Interviewer: The target is 2-C-methyl-D-erythritol 2,4-cyclodiphosphate synthase from a Marinimicrobia bacterium. The site is a mostly helical surface with adjoining loops, and the design is a 70-residue minibinder.

Target sequence: MIKSGIGYDVHSLAEGEELIIGGVKINSPWGSVGHSDGDVLLHAIVDALLGAAKLGDIGMHFTSSDERWKGKESIYFLDHAALLVREQGFEIDYVDSTVILEEPKLADIIPEMVYKVSYTLQIDEAAVSIKATTTDKMGFIGRGEGVGAMAIATISK

Starting binder: DRKEERIEILFDMLEINLKLRFFFHREKKEAEKDPDATEEELEFYEKMIKILMDAAAGLYALIDKVADAA

Predicted structure:
Amino acid sequence: MIKSGIGYDVHSLAEGEELIIGGVKINSPWGSVGHSDGDVLLHAIVDALLGAAKLGDIGMHFTSSDERWKGKESIYFLDHAALLVREQGFEIDYVDSTVILEEPKLADIIPEMVYKVSYTLQIDEAAVSIKATTTDKMGFIGRGEGVGAMAIATISK
Amino acid sequence: DRKEERIEILFDMLEINLKLRFFFHREKKEAEKDPDATEEELEFYEKMIKILMDAAAGLYALIDKVADAA
């Protein structure tokens, strides 16, 4: 049985906040606003995994009002989501994703993101694809006001 | 209160656990490229990663149990 899930997340950008994407801190004067570290890519991947396993969404499992998860890095959300999926008897087969960000350029950083995501999920680096794009200066992402990510996850049992 | 303190300690253990998993995985990848590395060395790294993964699963279960306690 093969299942797929999708995930989508956006965060506002603000001066002086840290920008963390795919578990990697990125040198930027602007970073993500949120209750967690604002890692839009990890959030999208978590949603994709949970959706594929029909376990709901990130907000159901890692609620900001839940003291156990308050202030925790999103890498722990990813680690725990992988456990929940595997506890349902699934294997995690593939993750594909896209980060939508006007600046900075992410191309040189993507390999480290792939490393962190694949090792956290305990799957081959070849099973993790991370891409980046802009909106050609259109809309809130193009104006530098936000960052987005989307992901698809494929699981099997 | 004590519930919050217990949860924070368990996450501190998870932080160390995750750092160790990344460390041993990196060491394993380097050893795979090293012609002088032994099979015993590679098996040690694999075993350590497995132990740490099992420990992490237990830590998440404990966090849930502590959070759900009356």
């Amino acid at each position: 049985m093969i299942k797929s899930g999708i995930g989508y997340d956006v965060h506002s950008l603000a001066e002086g906040e840290e920008l963390i994407i795919g578990g990697v801190k990125i040198n930027s004067p602007w970073g993500s606003v949120g209750h967690s570290d604002g890692d839009v890519l990890l959030h999208a991947i978590v949603d994709a995994l949970l959706g594929a396993a029909k376990l709901g969404d990130i907000g159901m499992h890692f609620t900001s009002s839940d003291e156990r998860w308050k202030g925790k890095e999103s890498i722990y959300f990813l680690d725990h989501a992988a456990l929940l999926v595997r506890e349902q008897g699934f294997e995690i087969d593939y993750v594909d994703s896209t980060v939508i960000l006007e600046e900075p350029k992410l191309a040189d950083i993507i390999p480290e993101m792939v490393y962190k995501v694949s090792y956290t999920l305990q799957i081959d680096e070849a099973a993790v694809s991370i891409k980046a794009t802009t909106t050609d200066k259109m809309g809130f992402i193009g104006r530098g006001e936000g960052v987005g990510a989307m992901a698809i996850a494929t699981i099997s049992k | 209160d004590r519930k919050e303190e217990r949860i924070e300690i368990l996450f501190d253990m998870l932080e160390i656990n995750l750092k160790l998993r990344f460390f041993f995985h990196r060491e394993k990848k380097e050893a795979e490229k090293d012609p002088d590395a032994t099979e015993e060395e590679l098996e040690f790294y694999e075993k350590m990663i497995k132990i740490l993964m099992d420990a992490a699963a237990g830590l998440y279960a404990l966090i849930d149990k502590v959070a759900d306690a009356a």

How do they meet?

Designer: All structures and binding effects here are predictions, not measurements. The binder's first helix runs from target R68 and W69 across to Y119. Its second sets Y60 against target W69, D79, H80 and L83, and pairs D64 and D68 with target R68.

Interviewer: Is binding lower or higher after the binder replacements R21->K/A57->G/Y60->H/I63->W?

Designer: Much lower, the prediction says, so the start remains the running best. Originally, R21 forms a salt bridge with target D79, while A57, Y60 and I63 supply second-helix packing. The variant cannot be placed reliably on the target, so no contact identifies the culprit.

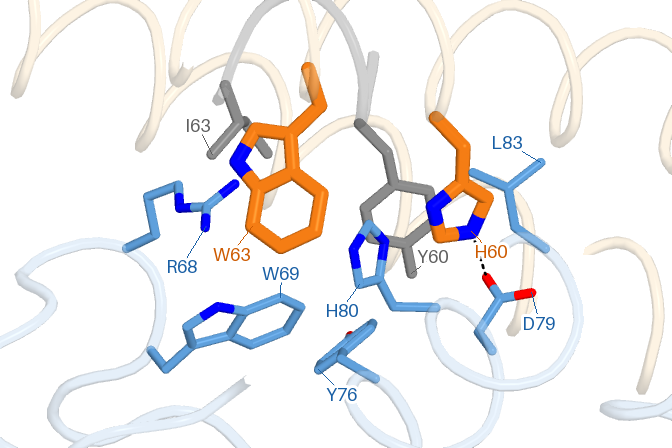
Y60->H and I63->W near target R68, W69, D79 and H80, with old side chains gray, new ones orange and target residues blue. Throughout, dashed lines are the polar contacts of just the one model drawn; the description keeps to bonds found in a majority of the models.

Interviewer: How does E4->Q/I7->L affect the thermodynamic favourability of binding?

Designer: It is predicted to be about the same, and neither is kept. Glutamine removes a negative charge near target E67, and leucine rests against target R68 as isoleucine does. That repulsion may cost little.

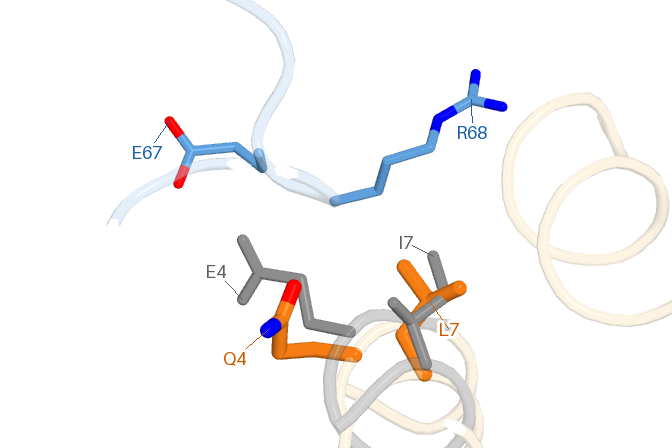
E4->Q and I7->L beside target E67 and R68.

Interviewer: Should I prioritize F22->I when choosing binders to make?

Designer: Yes, predicted binding rises, making this the running best. Both side chains meet target Y119 from the first helix. Binder L18 now reaches target T120, and binder R21 and H25 reach target Q122, although M53 and A57 on the second helix lose packing. The smaller residue may let the first helix settle closer.

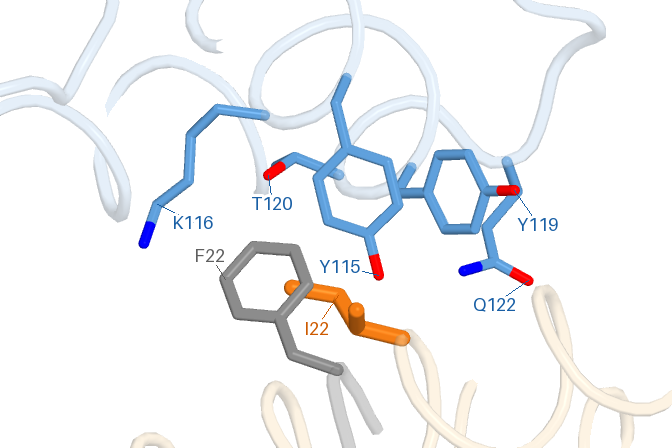
F22->I with target Y115, Y119, T120 and Q122.

Interviewer: What is the expected effect of I7->Q/R26->W/K29->D?

Designer: It is expected to diminish binding greatly, and is dropped. Q7 only grazes target R68, position 26 moves from target Y119 to Y115, and position 29 trades its salt bridge with target D124 for a hydrogen bond to Y119. Bonds to target Q122 and I123 also vanish, suggesting a poorly seated first helix.

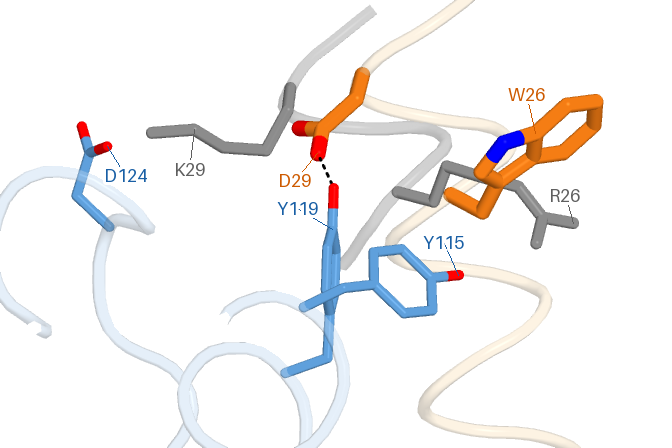
R26->W and K29->D near target Y115, Y119 and D124.

Interviewer: Suppose Y60->F/D64->E were introduced. What would happen?

Designer: Predicted binding would weaken sharply, so both are discarded. Y60 hydrogen-bonds to target D79 and the Y76 backbone, while binder D64 pairs with target R68. Phenylalanine lacks the hydroxyl, and glutamate carries its charge farther out. Either could matter, but the variant has no dependable bound structure to inspect.

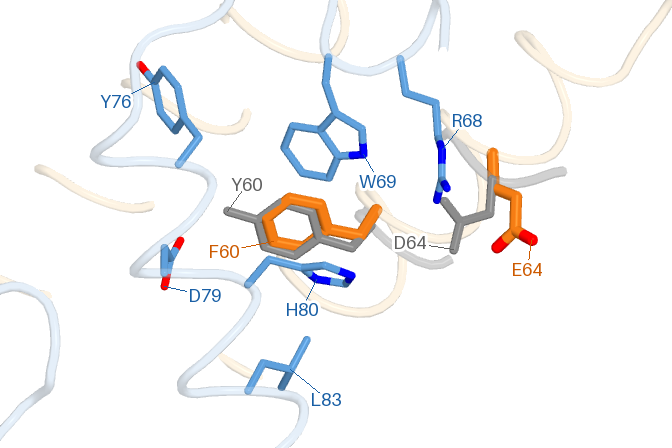
Y60->F and D64->E with target R68, Y76, D79 and H80.

Interviewer: Is E8->D/A57->T an upgrade or a downgrade?

Designer: A predicted upgrade, and both carry forward. D8 preserves the first helix's salt bridge with target K72. On the second, alanine hardly reaches target L83 and E87, whereas threonine's hydroxyl bonds to E87. That plausibly helps, though neither replacement is tested alone.

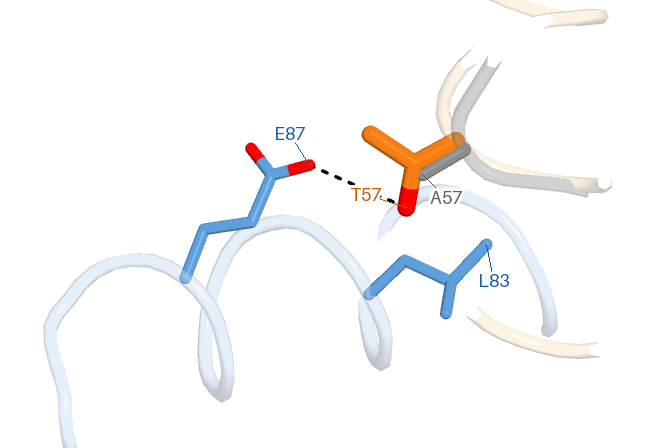
A57->T beside target L83 and E87.

Interviewer: Is binding lower or higher after E15->R/I49->E/D68->S?

Designer: Far lower in the prediction, so the running best stands. R15 gains a salt bridge with target E73 and packing against Y76, while position 49 still only skims target Q122. However, S68 gives up the salt bridge with target R68, and binder T57 loses its bond to target E87. The losses apparently outweigh the gains.

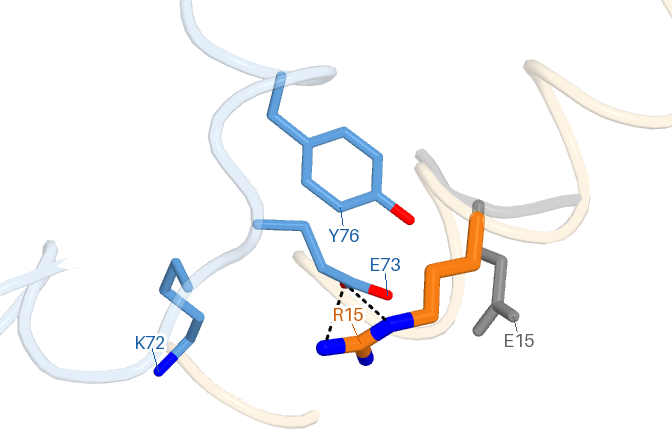
E15->R near target K72, E73 and Y76.

Interviewer: What does H25->F/M53->R do to the favourability of binding?

Designer: It is computed to go up, giving a new running best. F25 keeps histidine's packing against target Y119, Q122 and I123, without its backbone hydrogen bond to I123. R53 retains contact with target L83 and bonds to Q122, despite lying against the like-charged target R86. A more hydrophobic ring, the new bond, or both may be responsible.

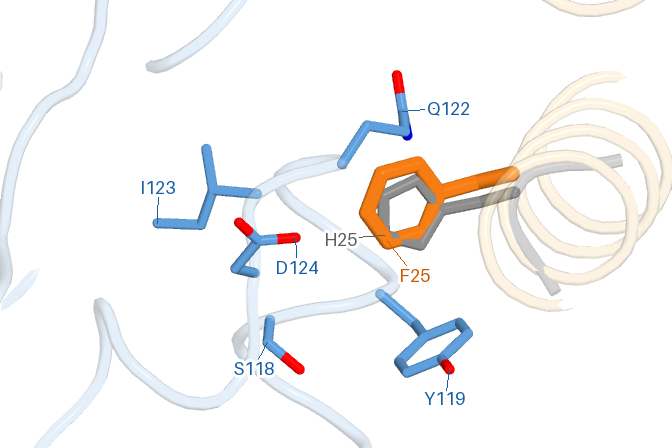
H25->F among target Y119, Q122 and I123.

Interviewer: Does K29->Q/Y60->W deserve priority?

Designer: Not particularly; predicted binding is essentially unchanged, and neither stays. Q29 swaps the salt bridge with target D124 for a hydrogen bond to Y119. W60 loses tyrosine's hydrogen bonds but nestles among target F62, W69, Y76 and H80, so broader aromatic packing may compensate.

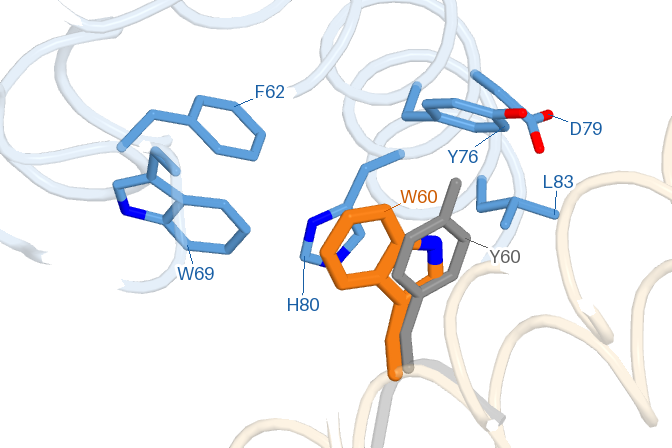
Y60->W among target F62, W69, Y76 and H80.

Interviewer: Briefly, what should I expect from E4->K/R21->K/E46->D/I63->V?

Designer: This step is expected to enhance binding, and all four are kept. K21 preserves arginine's contacts with target D79 and Q122, V63 still meets target R68, and binder positions 4 and 46 have no lasting contact before or after. Binder I49 gains packing against target Q122, but the contacts do not clearly explain the improvement.

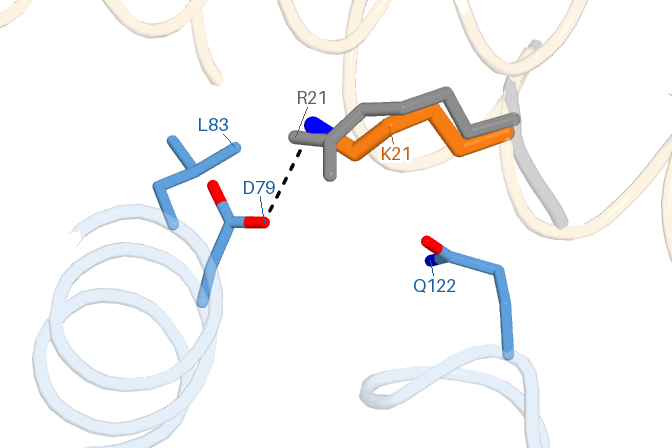
R21->K with target D79, L83 and Q122.

Interviewer: Suppose the binder took E15->R/K29->M/R53->E/D68->F. What then?

Designer: Modelled binding would weaken greatly, so the set is rejected. Position 15 still scarcely meets target Y76. M29 and F68 forfeit salt bridges with target D124 and R68. E53 might seem suited to target R86, yet it loses that contact and the bond to Q122. Opposite charges nearby do not guarantee a pairing.

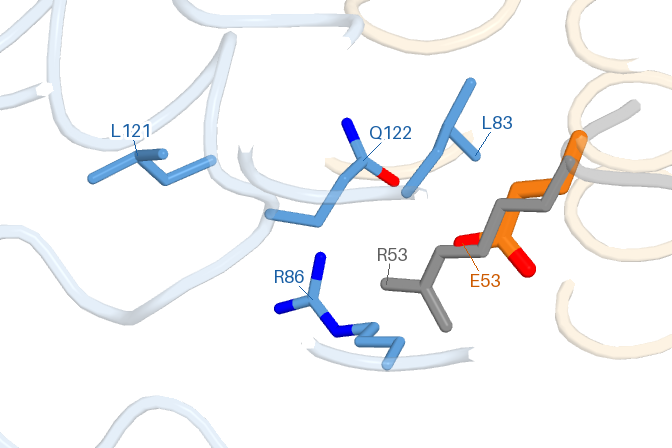
R53->E near target L83, R86 and Q122.

Interviewer: Is I49->V an upgrade or a downgrade?

Designer: Neither; it is a predicted sideways move, and isoleucine stays. Both touch target Q122 from the second helix, so the extra carbon seems unimportant.

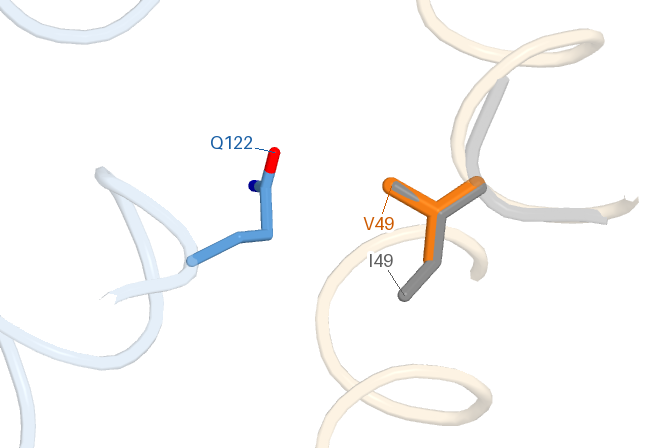
I49->V beside target Q122.

Interviewer: Does M13->L leave binding lower or higher?

Designer: Essentially the same, as modelled, so methionine remains. Neither side chain at this first-helix position makes persistent contact with the target.

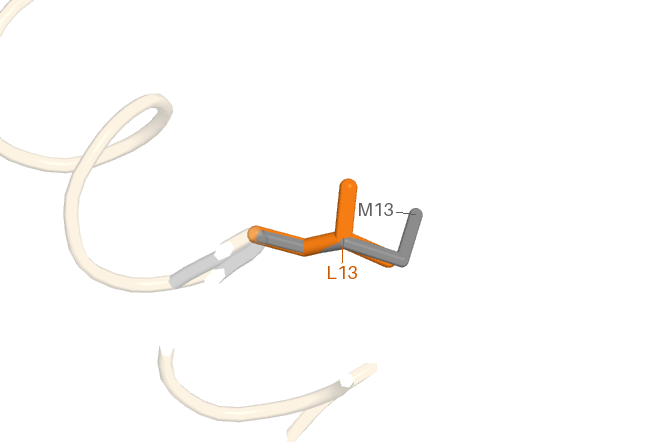
M13->L, with no target residue near enough to draw.

Interviewer: How is the favourability of binding affected by L62->M?

Designer: It is computed to be about level, and leucine stays. This second-helix position lies off the interface with either residue.

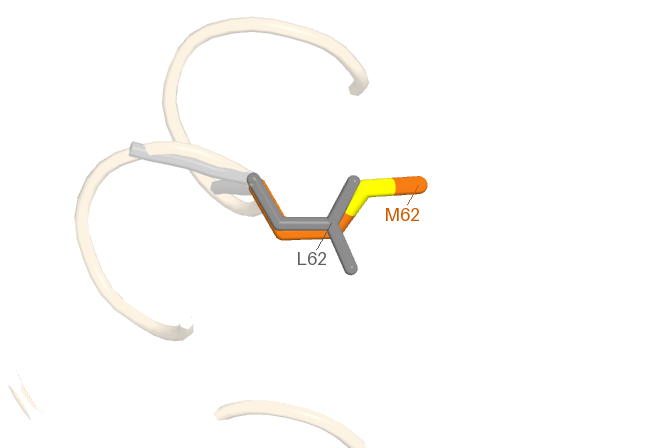
L62->M, with no target residue close enough to show.

Interviewer: Should I prioritize P35->G/K47->D?

Designer: There is no particular reason to; predicted binding hardly moves, and the pair is left out. Neither the loop position, 35, nor the second-helix position, 47, engages the target before or after.

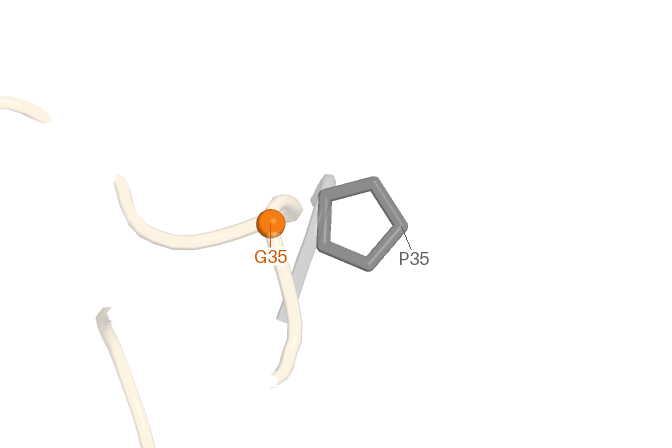
P35->G, with no target residue within drawing range.

Interviewer: What is the expected effect of F11->Y/E15->V/D64->I?

Designer: It is expected to diminish binding, so the running best holds. Y11 keeps the ring against target W69, K72 and Y76, and V15 adds packing against that same Y76. But I64 cannot form aspartate's salt bridge with target R68, and binder D68 loses its bridge too. Leaving that arginine without either partner is a plausible cause.

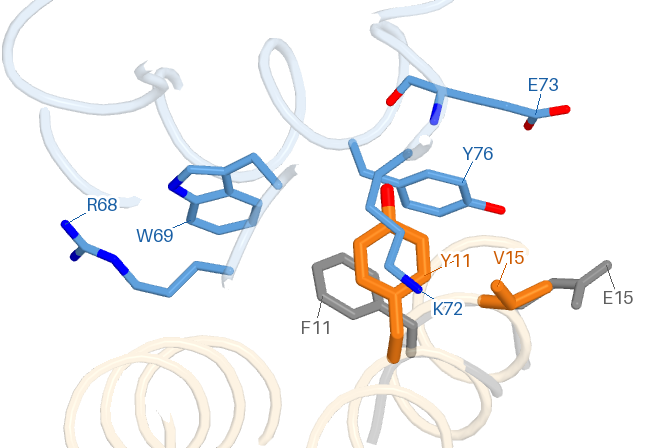
F11->Y and E15->V near target W69, K72 and Y76.

Interviewer: What would happen with D1->S/K29->M/V63->A?

Designer: Predicted binding would improve, and all three carry forward. Position 1 stays off the target, M29 replaces the salt bridge to target D124 with packing, and A63 still touches target R68. Binder K3 gains a salt bridge with target E67, and binder I7 and F11 add packing, although binder D68 loses its bridge. The smaller alanine may let this end sit closer, but its effect is not isolated.

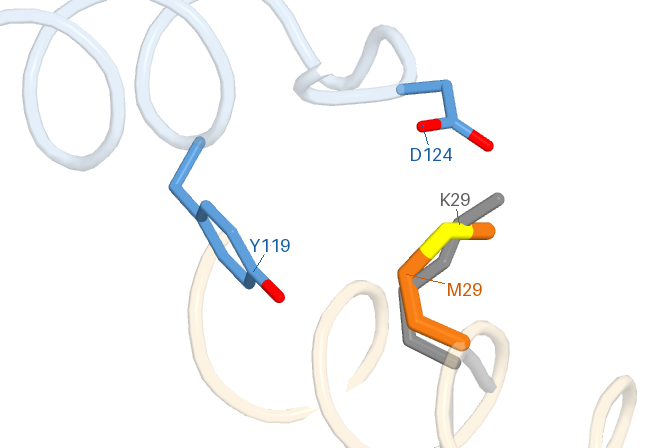
K29->M beside target Y119 and D124.

Interviewer: Is I22->V an upgrade or a downgrade?

Designer: A sideways move in the prediction, so isoleucine is retained. Both lean on target Y119, suggesting that either compact, branched side chain is enough.

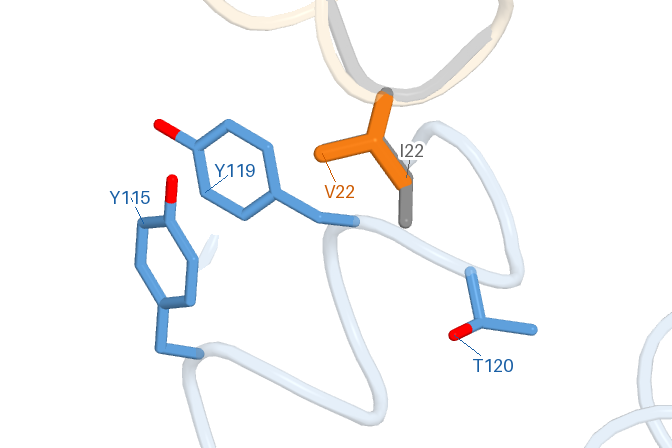
I22->V with target Y115, Y119 and T120.

Interviewer: Is binding lower or higher after F11->T/L14->F/E15->N?

Designer: It is predicted to be much lower, and none is kept. F11 spans target R68, W69, K72 and Y76, whereas threonine reaches only K72. Position 14 remains marginal, and binder D8 loses its salt bridge. New hydrogen bonds from T11 to target K72 and from N15 to target Y76 apparently cannot make up for the losses.

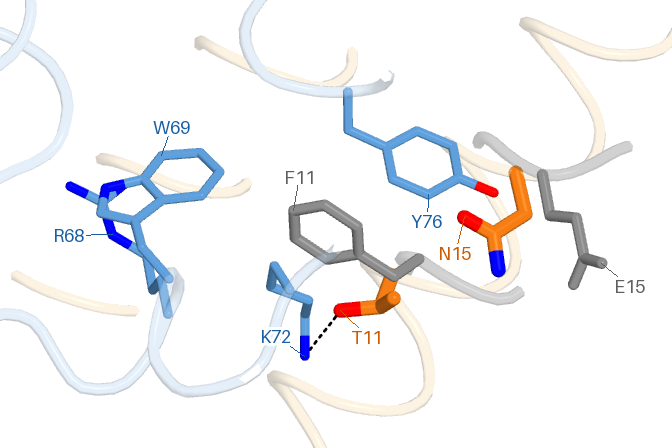
F11->T and E15->N among target R68, W69, K72 and Y76.

Interviewer: Which design is best overall?

Designer: The one carrying D1->S/E4->K/E8->D/R21->K/F22->I/H25->F/K29->M/E46->D/M53->R/A57->T/I63->A. It is predicted to bind far better than the start, with a confidently modelled interface.

Final binder: SRKKERIDILFDMLEINLKLKIFFFREKMEAEKDPDATEEELEFYDKMIKILRDAATGLYALADKVADAA

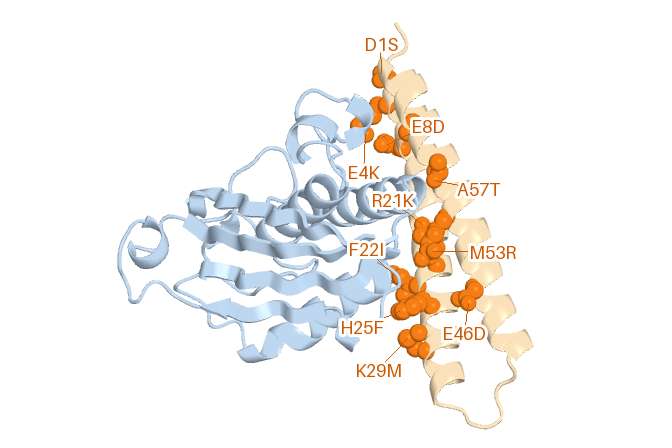
The final complex, with the target pale blue, the binder pale orange and side chains that differ from the start as orange spheres.

Interviewer: What does this target want from a binder?

Designer: The predictions favor aromatic rings at binder positions 11 and 60, around target W69 and Y76. Y60 also bonds to target D79, though tryptophan appears tolerated. Against target Y119, they favor isoleucine or valine at 22, where F22->I is the only gain traced to a single replacement, and phenylalanine at 25.

Around that packing, the favored polar pairs, binder first, are K3 with E67, D8 with K72, K21 with D79, R53 with Q122, T57 with E87, and D64 with R68. A small side chain suffices at binder position 63, and the salt bridges from 29 and 68 appear dispensable.

The predictions argue against combinations that remove the ring at 11, put histidine or phenylalanine at 60, place an acid at 29 or 53, or replace binder D64 or E15. Each of those changes comes bundled with others, so its individual cost is uncertain.